User: One strand of this target carries a tryptophan, a broad aromatic side chain that a binder could cover. The target is a DUF3168 domain-containing protein from Sphingobium, and the starting binder is a nanobody. How do the two meet?

Target sequence: MSAEVAVRGALVAALRGDAALMAGLNGLFDGAPGRASAPYGVVGDCMALDWGAKDLDGRELVVTVSLFDAGEAPARLAGLLARVDAVLRGLGLAGGWRVVGARLVRSRVARTGARDGWQALVDYRVRVVGV
Starting nanobody: QVQLVESGGGLVQPGGSLRLSCVDSRSLISLDGTNWYRQAPGKERELVAALLLPGLTFYADSVKGRFTISRDNAKNTVYLQMRDLKPEDTAVYYCNLEPFNPKEPSPWGQGTQVTVSS

This is the structural model for those sequences.
């Protein structure tokens, strides 16, 4: 199983298993849903990056999580993002891979095209080694 | 019950600066998820800035590049630094905390008046 598939699957399962996060979401989706009621989350692409050293037995990935809300302001997303961060920092094993680090590397928040719509998007750099 | 208190408003000339402060009067909670709003006479209240996480902020287009939202954890205070103020920035400014639990909304405070005139 590729590191990308293993980490993505583990992340979806871990997010769905976080009671505090799921209390604040109508759903958490693996990939963009056809229809969803805000607030909801989406685990996006999980893409491999070169680690930069050919003798390392590891992979570096960028995983994207999006959260969507509706309201006058995006501030409810702050608590949801804190739970996503806690889940990412707590990832351990993912299929045949051990997560050795996860770090937020990019984030943004913007209005969507929908009325009162908000999207927050976070990218995490996840480092894994084969086990 | 959370009670957010705004301060730092005043009268300033165009091009001037002010720093608004937002504090929890009881100093009991995190101020992550704090928004700044403003309401000018005869207009609807509008979102000016939001602080979601360290390094993750939102600004209305009308204030982007001129206003900066920030937090001082030691003082449990959220600031709105306003620079290059214009007459159209004249309004009552409010901060509000949008709690993770929507069953416990924060009430609006009295706000702080900002007046920009020559």

Reply: That tryptophan is W118, and in the model the nanobody's L47 and F58 both pack against it. F58 also reaches the target's R111. Nearby, L56 lies along target strand residues S107, R108 and V109, while A50 and L52 meet P74 at the start of a helix. On the framework side, R45 forms a salt bridge with the target's E72, and Y37 packs on that same residue. From CDR3, E98 lies against A75 and R76. Numbers simply count along each chain, not by an antibody scheme. Structures and outcomes alike are computed from modelled interfaces; no experiment stands behind them.

User: Take CDR3 first. The candidate is F100->L, which swaps an aromatic ring for a smaller, branched greasy chain. How does it fare?

Reply: It ranks better than the starting design, so L100 is carried forward. The contacts don't account for this. F100 packs on the target's A20, G24, G79 and L80, whereas L100 only grazes R76 and G79. A smaller contact patch comes with a better prediction, a reminder that counting neighbours isn't enough.

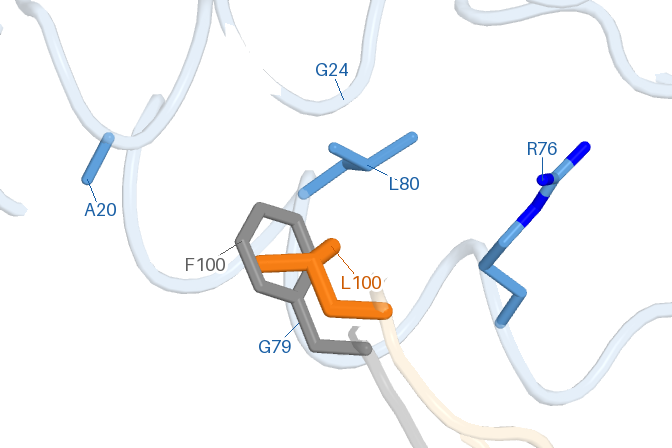
F100->L in close-up, with the old side chain in gray, the new one in orange and target residues A20, G24, R76, G79 and L80 in blue. Throughout, dashed lines are the polar contacts of just the one model drawn; some don't hold up in repeat predictions, and the text doesn't count them.

User: Now CDR2, with L100 in place. F58->H keeps an aromatic ring but makes it smaller and more polar. Does the site accept it?

Reply: This substitution is predicted to diminish binding greatly, and F58 stays. In the running best, F58 packs on the target's R111 and W118. With H58, the model no longer settles on a trustworthy placement, so no new contacts can be read. A likely reason is that histidine offers less greasy surface to W118.

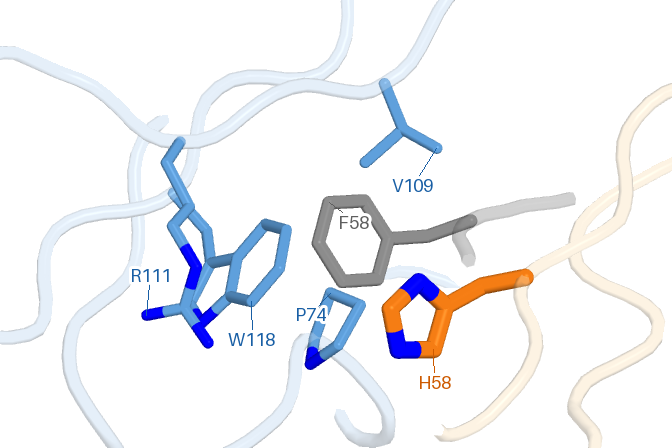
F58->H in close-up, with target residues P74, V109, R111 and W118.

User: What about a double substitution on the running best: L52->V in CDR2, which shortens a greasy side chain, together with L100->F in CDR3, which brings back the original phenylalanine?

Reply: The pair ranks worse, so L52 and L100 are both kept. V52 still packs on the target's P74, L77 and A78, but loses the contacts L52 makes with A75 and V109. F100 packs on G79 and L80, and the binder's L53 picks up A78. Since F100 already ranked below L100 when compared alone, its return may explain some of the loss. How much V52 contributes can't be separated.

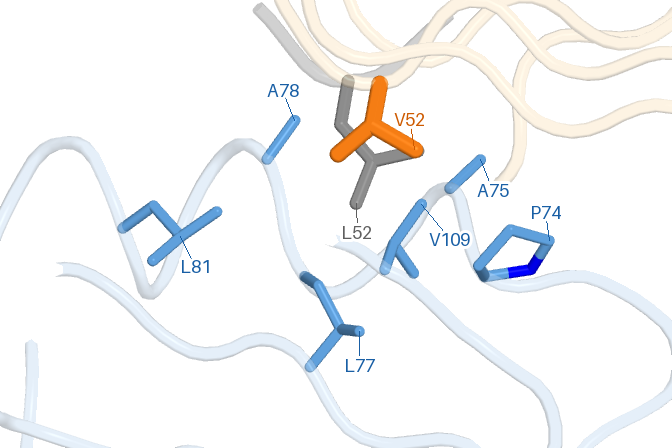
L52->V in close-up, with target residues P74, A75, L77, A78, L81 and V109.

User: The same CDR2 position can be tested alone. L52->Q has similar length but ends in a polar amide. What happens?

Reply: Predicted binding is diminished sharply, and L52 remains. The leucine packs on P74, A75, L77, A78 and V109, a mostly greasy set of target residues. No reliable pose emerges for Q52. The probable problem is polarity: an amide is a poor match for surroundings that offer mainly hydrophobic contact.

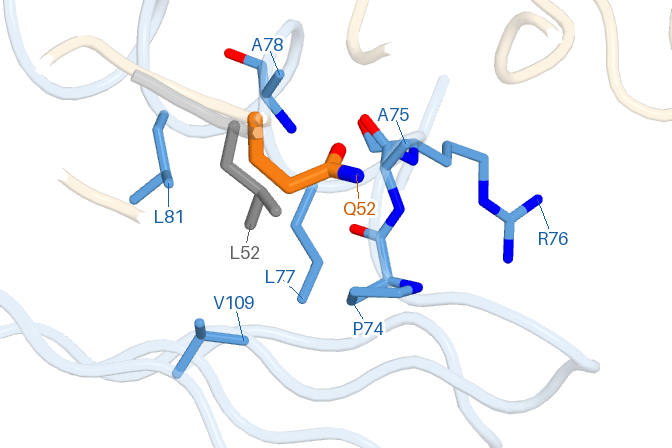
L52->Q laid onto the earlier design's pose, with target residues P74, A75, R76, L77, A78, L81 and V109.

User: Moving to CDR1, N35->F trades a compact polar side chain for a large aromatic one. Could the extra surface help?

Reply: It ranks far worse, leaving N35 in the running best. N35 packs on the target's A73, in the loop just before the helix. Once phenylalanine replaces it, the predicted complex loses its definition. Bulk and the loss of a polar group are both plausible causes, and this candidate alone doesn't tell them apart.

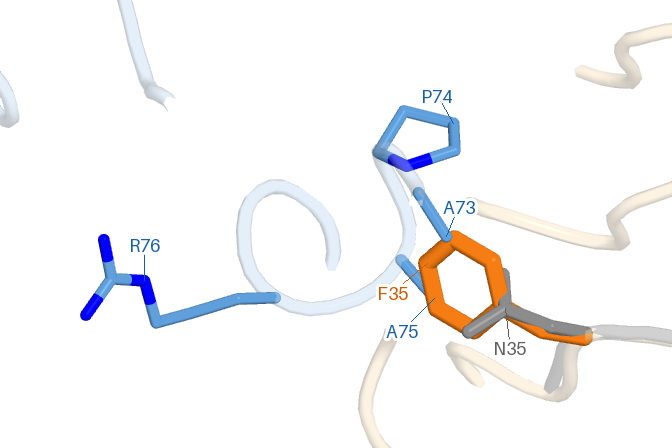
N35->F laid onto the earlier design's pose, with target residues A73, P74, A75 and R76.

User: Back at position 58, F58->L stays greasy but gives up the ring. Is hydrophobic character enough there?

Reply: Apparently not: the candidate ranks far worse and F58 is retained. The phenylalanine's contacts are R111 and W118 on the target, and the model finds no dependable arrangement for L58. Histidine keeps a ring but is more polar; leucine is greasy but has no ring. Taken together, the two results suggest that this spot favors a side chain that is both aromatic and hydrophobic.

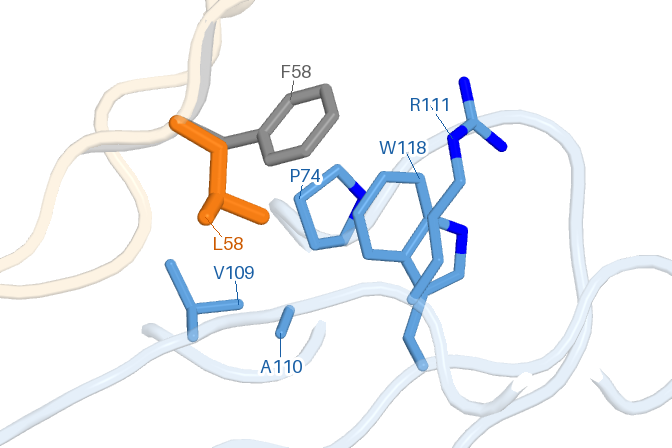
F58->L laid onto the earlier design's pose, with target residues P74, V109, A110, R111 and W118.

User: L53->G, also in CDR2, removes a whole side chain. What does the running best lose or gain?

Reply: It ranks better, and G53 joins L100 in the running best. L53 packs on the target's L81, while G53 keeps no steady contact with the target. The lost contact doesn't explain the gain. At most, it suggests that the leucine's touch on L81 is dispensable in this model.

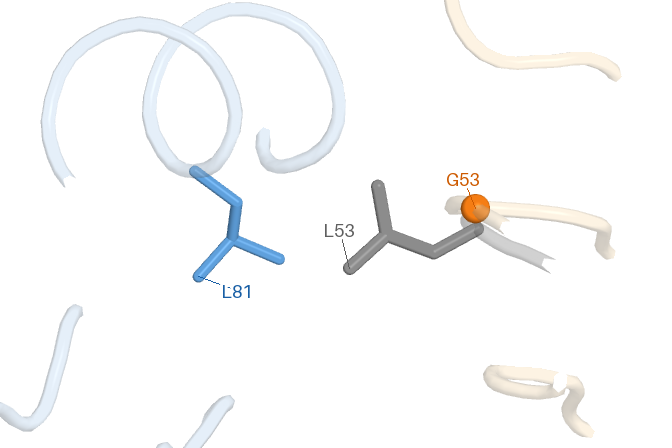
L53->G in close-up, with target residue L81.

User: With G53 carried forward, consider A50->F, which puts a large ring where CDR2 has only a methyl group. Does it find room?

Reply: The prediction says no, by a wide margin: binding is diminished and A50 stays. The small alanine packs on the target's P74. F50 leaves the model without a convincing pose. Size is the likeliest difficulty, since phenylalanine needs far more space than alanine beside that proline.

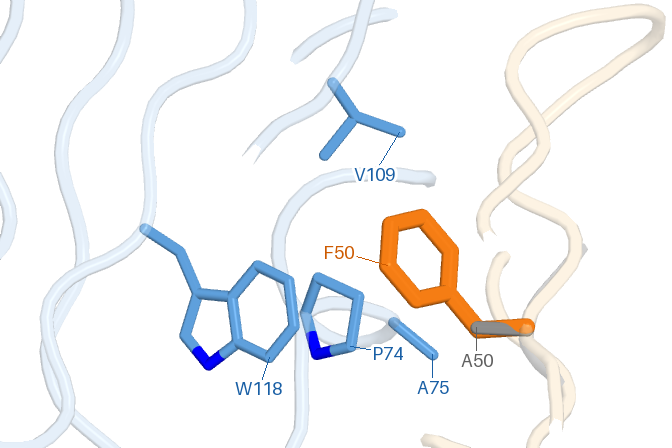
A50->F laid onto the earlier design's pose, with target residues P74, A75, V109 and W118.

User: Here is another pair in CDR2: L52->V, a modest trim, with L56->Y, which adds a ring and a hydroxyl. How does the combination rank?

Reply: Far worse than the running best, so both leucines are kept. L52 packs on the target's P74, A75, A78 and V109, and L56 on S107, R108 and V109. Neither replacement has a trustworthy position in the model. The two leucines share V109, so changing both alters the binder's greasy cover there, but this candidate can't say which substitution does the damage.

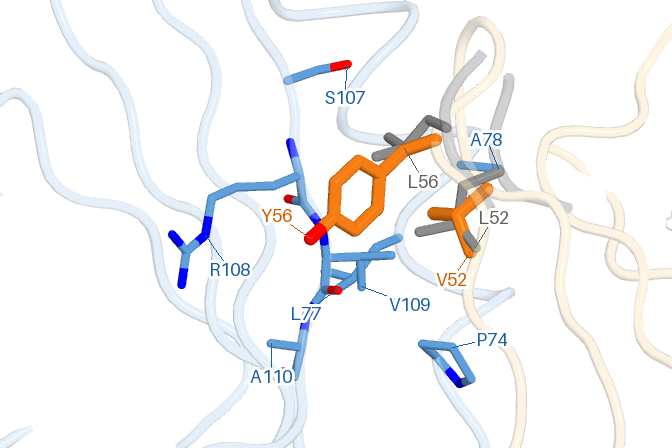
L52->V and L56->Y laid onto the earlier design's pose, with target residues P74, L77, A78, S107, R108, V109 and A110.

User: Then L56->F by itself: still greasy, now aromatic, and without tyrosine's hydroxyl. Does that suit the strand?

Reply: It is predicted to diminish binding by a large amount, and L56 holds its place. Leucine packs on S107, R108 and V109 of the target strand; for F56 the pose is again uncertain. Because phenylalanine is fully hydrophobic, added polarity can't be the trouble. The larger, flat ring is the more likely misfit.

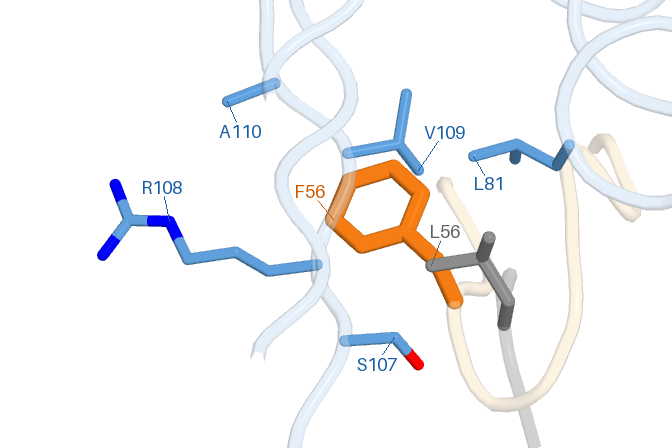
L56->F laid onto the earlier design's pose, with target residues L81, S107, R108, V109 and A110.

User: Position 35 has been tried with a bulky residue. N35->G goes the other way and strips the side chain off. What is the result?

Reply: Again the candidate ranks far worse, and N35 stays. Its packing on the target's A73 has no confident replacement in the model. Phenylalanine is larger than asparagine and glycine smaller, yet both rank far below it. What they share is the absence of asparagine's polar amide, which is therefore a reasonable suspect.

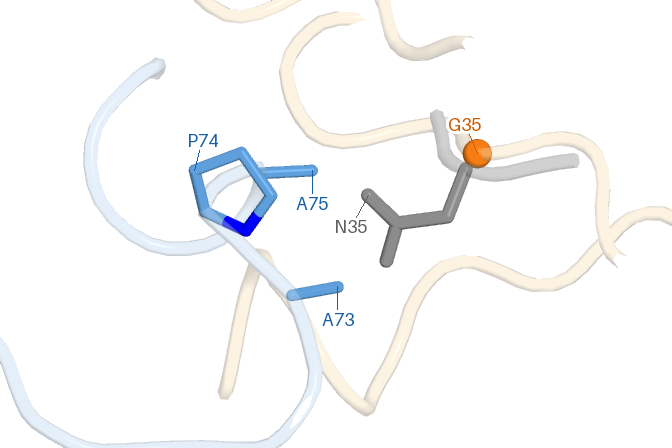
N35->G laid onto the earlier design's pose, with target residues A73, P74 and A75.

User: In CDR3, E98->I exchanges a negative charge for a branched greasy chain. How does the site respond?

Reply: Predicted binding falls heavily, so E98 is kept. The glutamate packs on the target's A75 and R76, and with I98 the model loses a dependable pose. Charge offers a simple explanation: R76 is positive, glutamate is negative, and isoleucine has no charge to offer it.

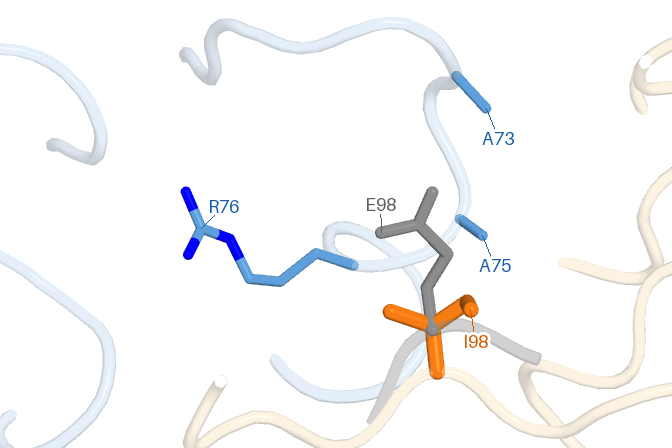
E98->I in close-up, with target residues A73, A75 and R76.

User: Next, two loops change at once. D32->G in CDR1 removes a negative side chain, and L100->Y in CDR3 brings in a ring with a hydroxyl. Where does that pair land?

Reply: It ranks better, and G32 and Y100 both enter the running best. Position 32 only brushes the target's A78, before and after. The visible change is at position 100, where L100 touches G79 lightly but Y100 packs on A78 and G79. That fuller contact may help, yet the substitutions arrive together, so neither can be given the credit.

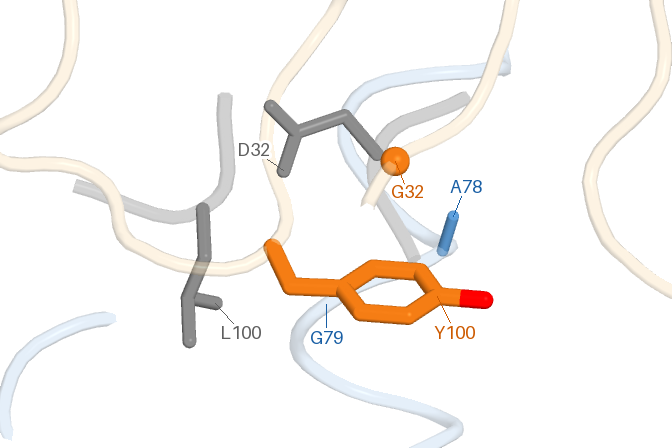
D32->G and L100->Y, with the old binder laid onto the new pose and target residues A78 and G79.

User: On this new running best, F58->A cuts the aromatic side chain down to a methyl group. Can the surrounding contacts compensate?

Reply: They don't appear to: it ranks far worse, and F58 is retained. This time the contacts can be compared. A58 still packs on the target's W118 but loses R111. Elsewhere, L52 gains L77, while Y100 loses its packing on A78. The likely reason is lost size, since alanine can cover much less of W118 than phenylalanine can.

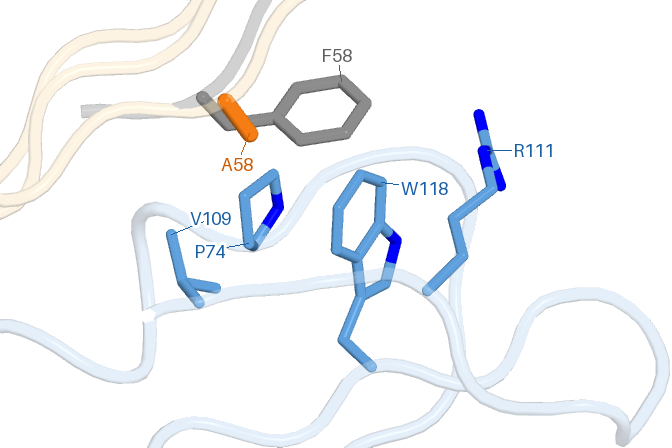
F58->A in close-up, with target residues P74, V109, R111 and W118.

User: And E98->W, which replaces the acid with the largest aromatic side chain?

Reply: That is predicted to diminish binding strongly, so E98 remains. Its contacts with A75 and R76 give way to an unreliable pose. Tryptophan is much bulkier than isoleucine, but both lack the negative charge, so the charge explanation near R76 fits both results. Tryptophan's bulk could add to the problem.

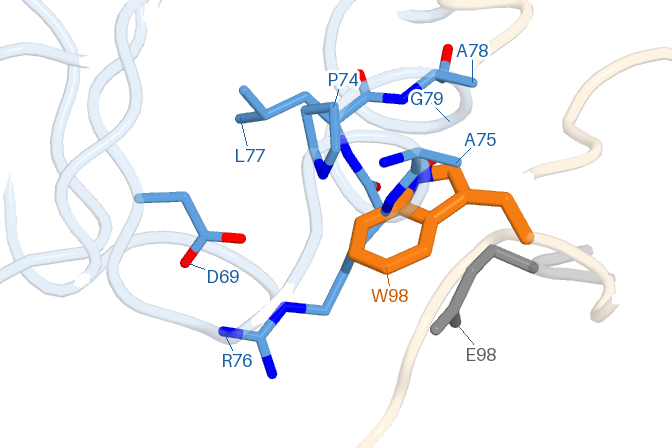
E98->W laid onto the earlier design's pose, with target residues D69, P74, A75, R76, L77, A78 and G79.

User: Which design stands as the overall best?

Reply: The one carrying G32, G53 and Y100. It is predicted to rank far better than the start, with a confident modelled interface.

Best design: QVQLVESGGGLVQPGGSLRLSCVDSRSLISLGGTNWYRQAPGKERELVAALLGPGLTFYADSVKGRFTISRDNAKNTVYLQMRDLKPEDTAVYYCNLEPYNPKEPSPWGQGTQVTVSS

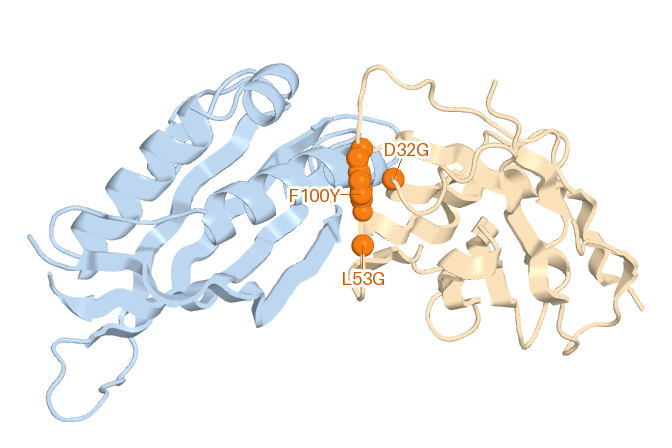
The whole final complex, target in pale blue and binder in pale orange, with orange spheres marking the side chains that differ from the start, at positions 32, 53 and 100.

User: So what does this target want from a binder?

Reply: The predictions favor a greasy centre with polar groups at chosen points. At 58, keep phenylalanine over R111 and W118; histidine, leucine and alanine all rank far worse. At 56, leucine suits the S107 to V109 strand, and aromatic replacements are best avoided, though tyrosine was tried only alongside V52. At 52, leucine fits among P74, A75, A78 and V109; glutamine is strongly disfavored, while valine appears only in losing pairs, so its own effect is unsettled. At 50, stay small beside P74.

Polar positions matter too. N35 packs on A73, and in the final model its side chain also hydrogen-bonds to the backbone of A75, which neither phenylalanine nor glycine has a side chain to do. E98 should keep its negative charge near R76. R45, never varied, pairs with E72, so keeping it is sensible but untested.

Elsewhere, less can be better: glycine at 53 outranks leucine. At 100, leucine outranks phenylalanine, and tyrosine does well in company with G32, though its separate share is unknown. Above all, the predictions warn against adding bulk or swapping polarity where the fit is already close.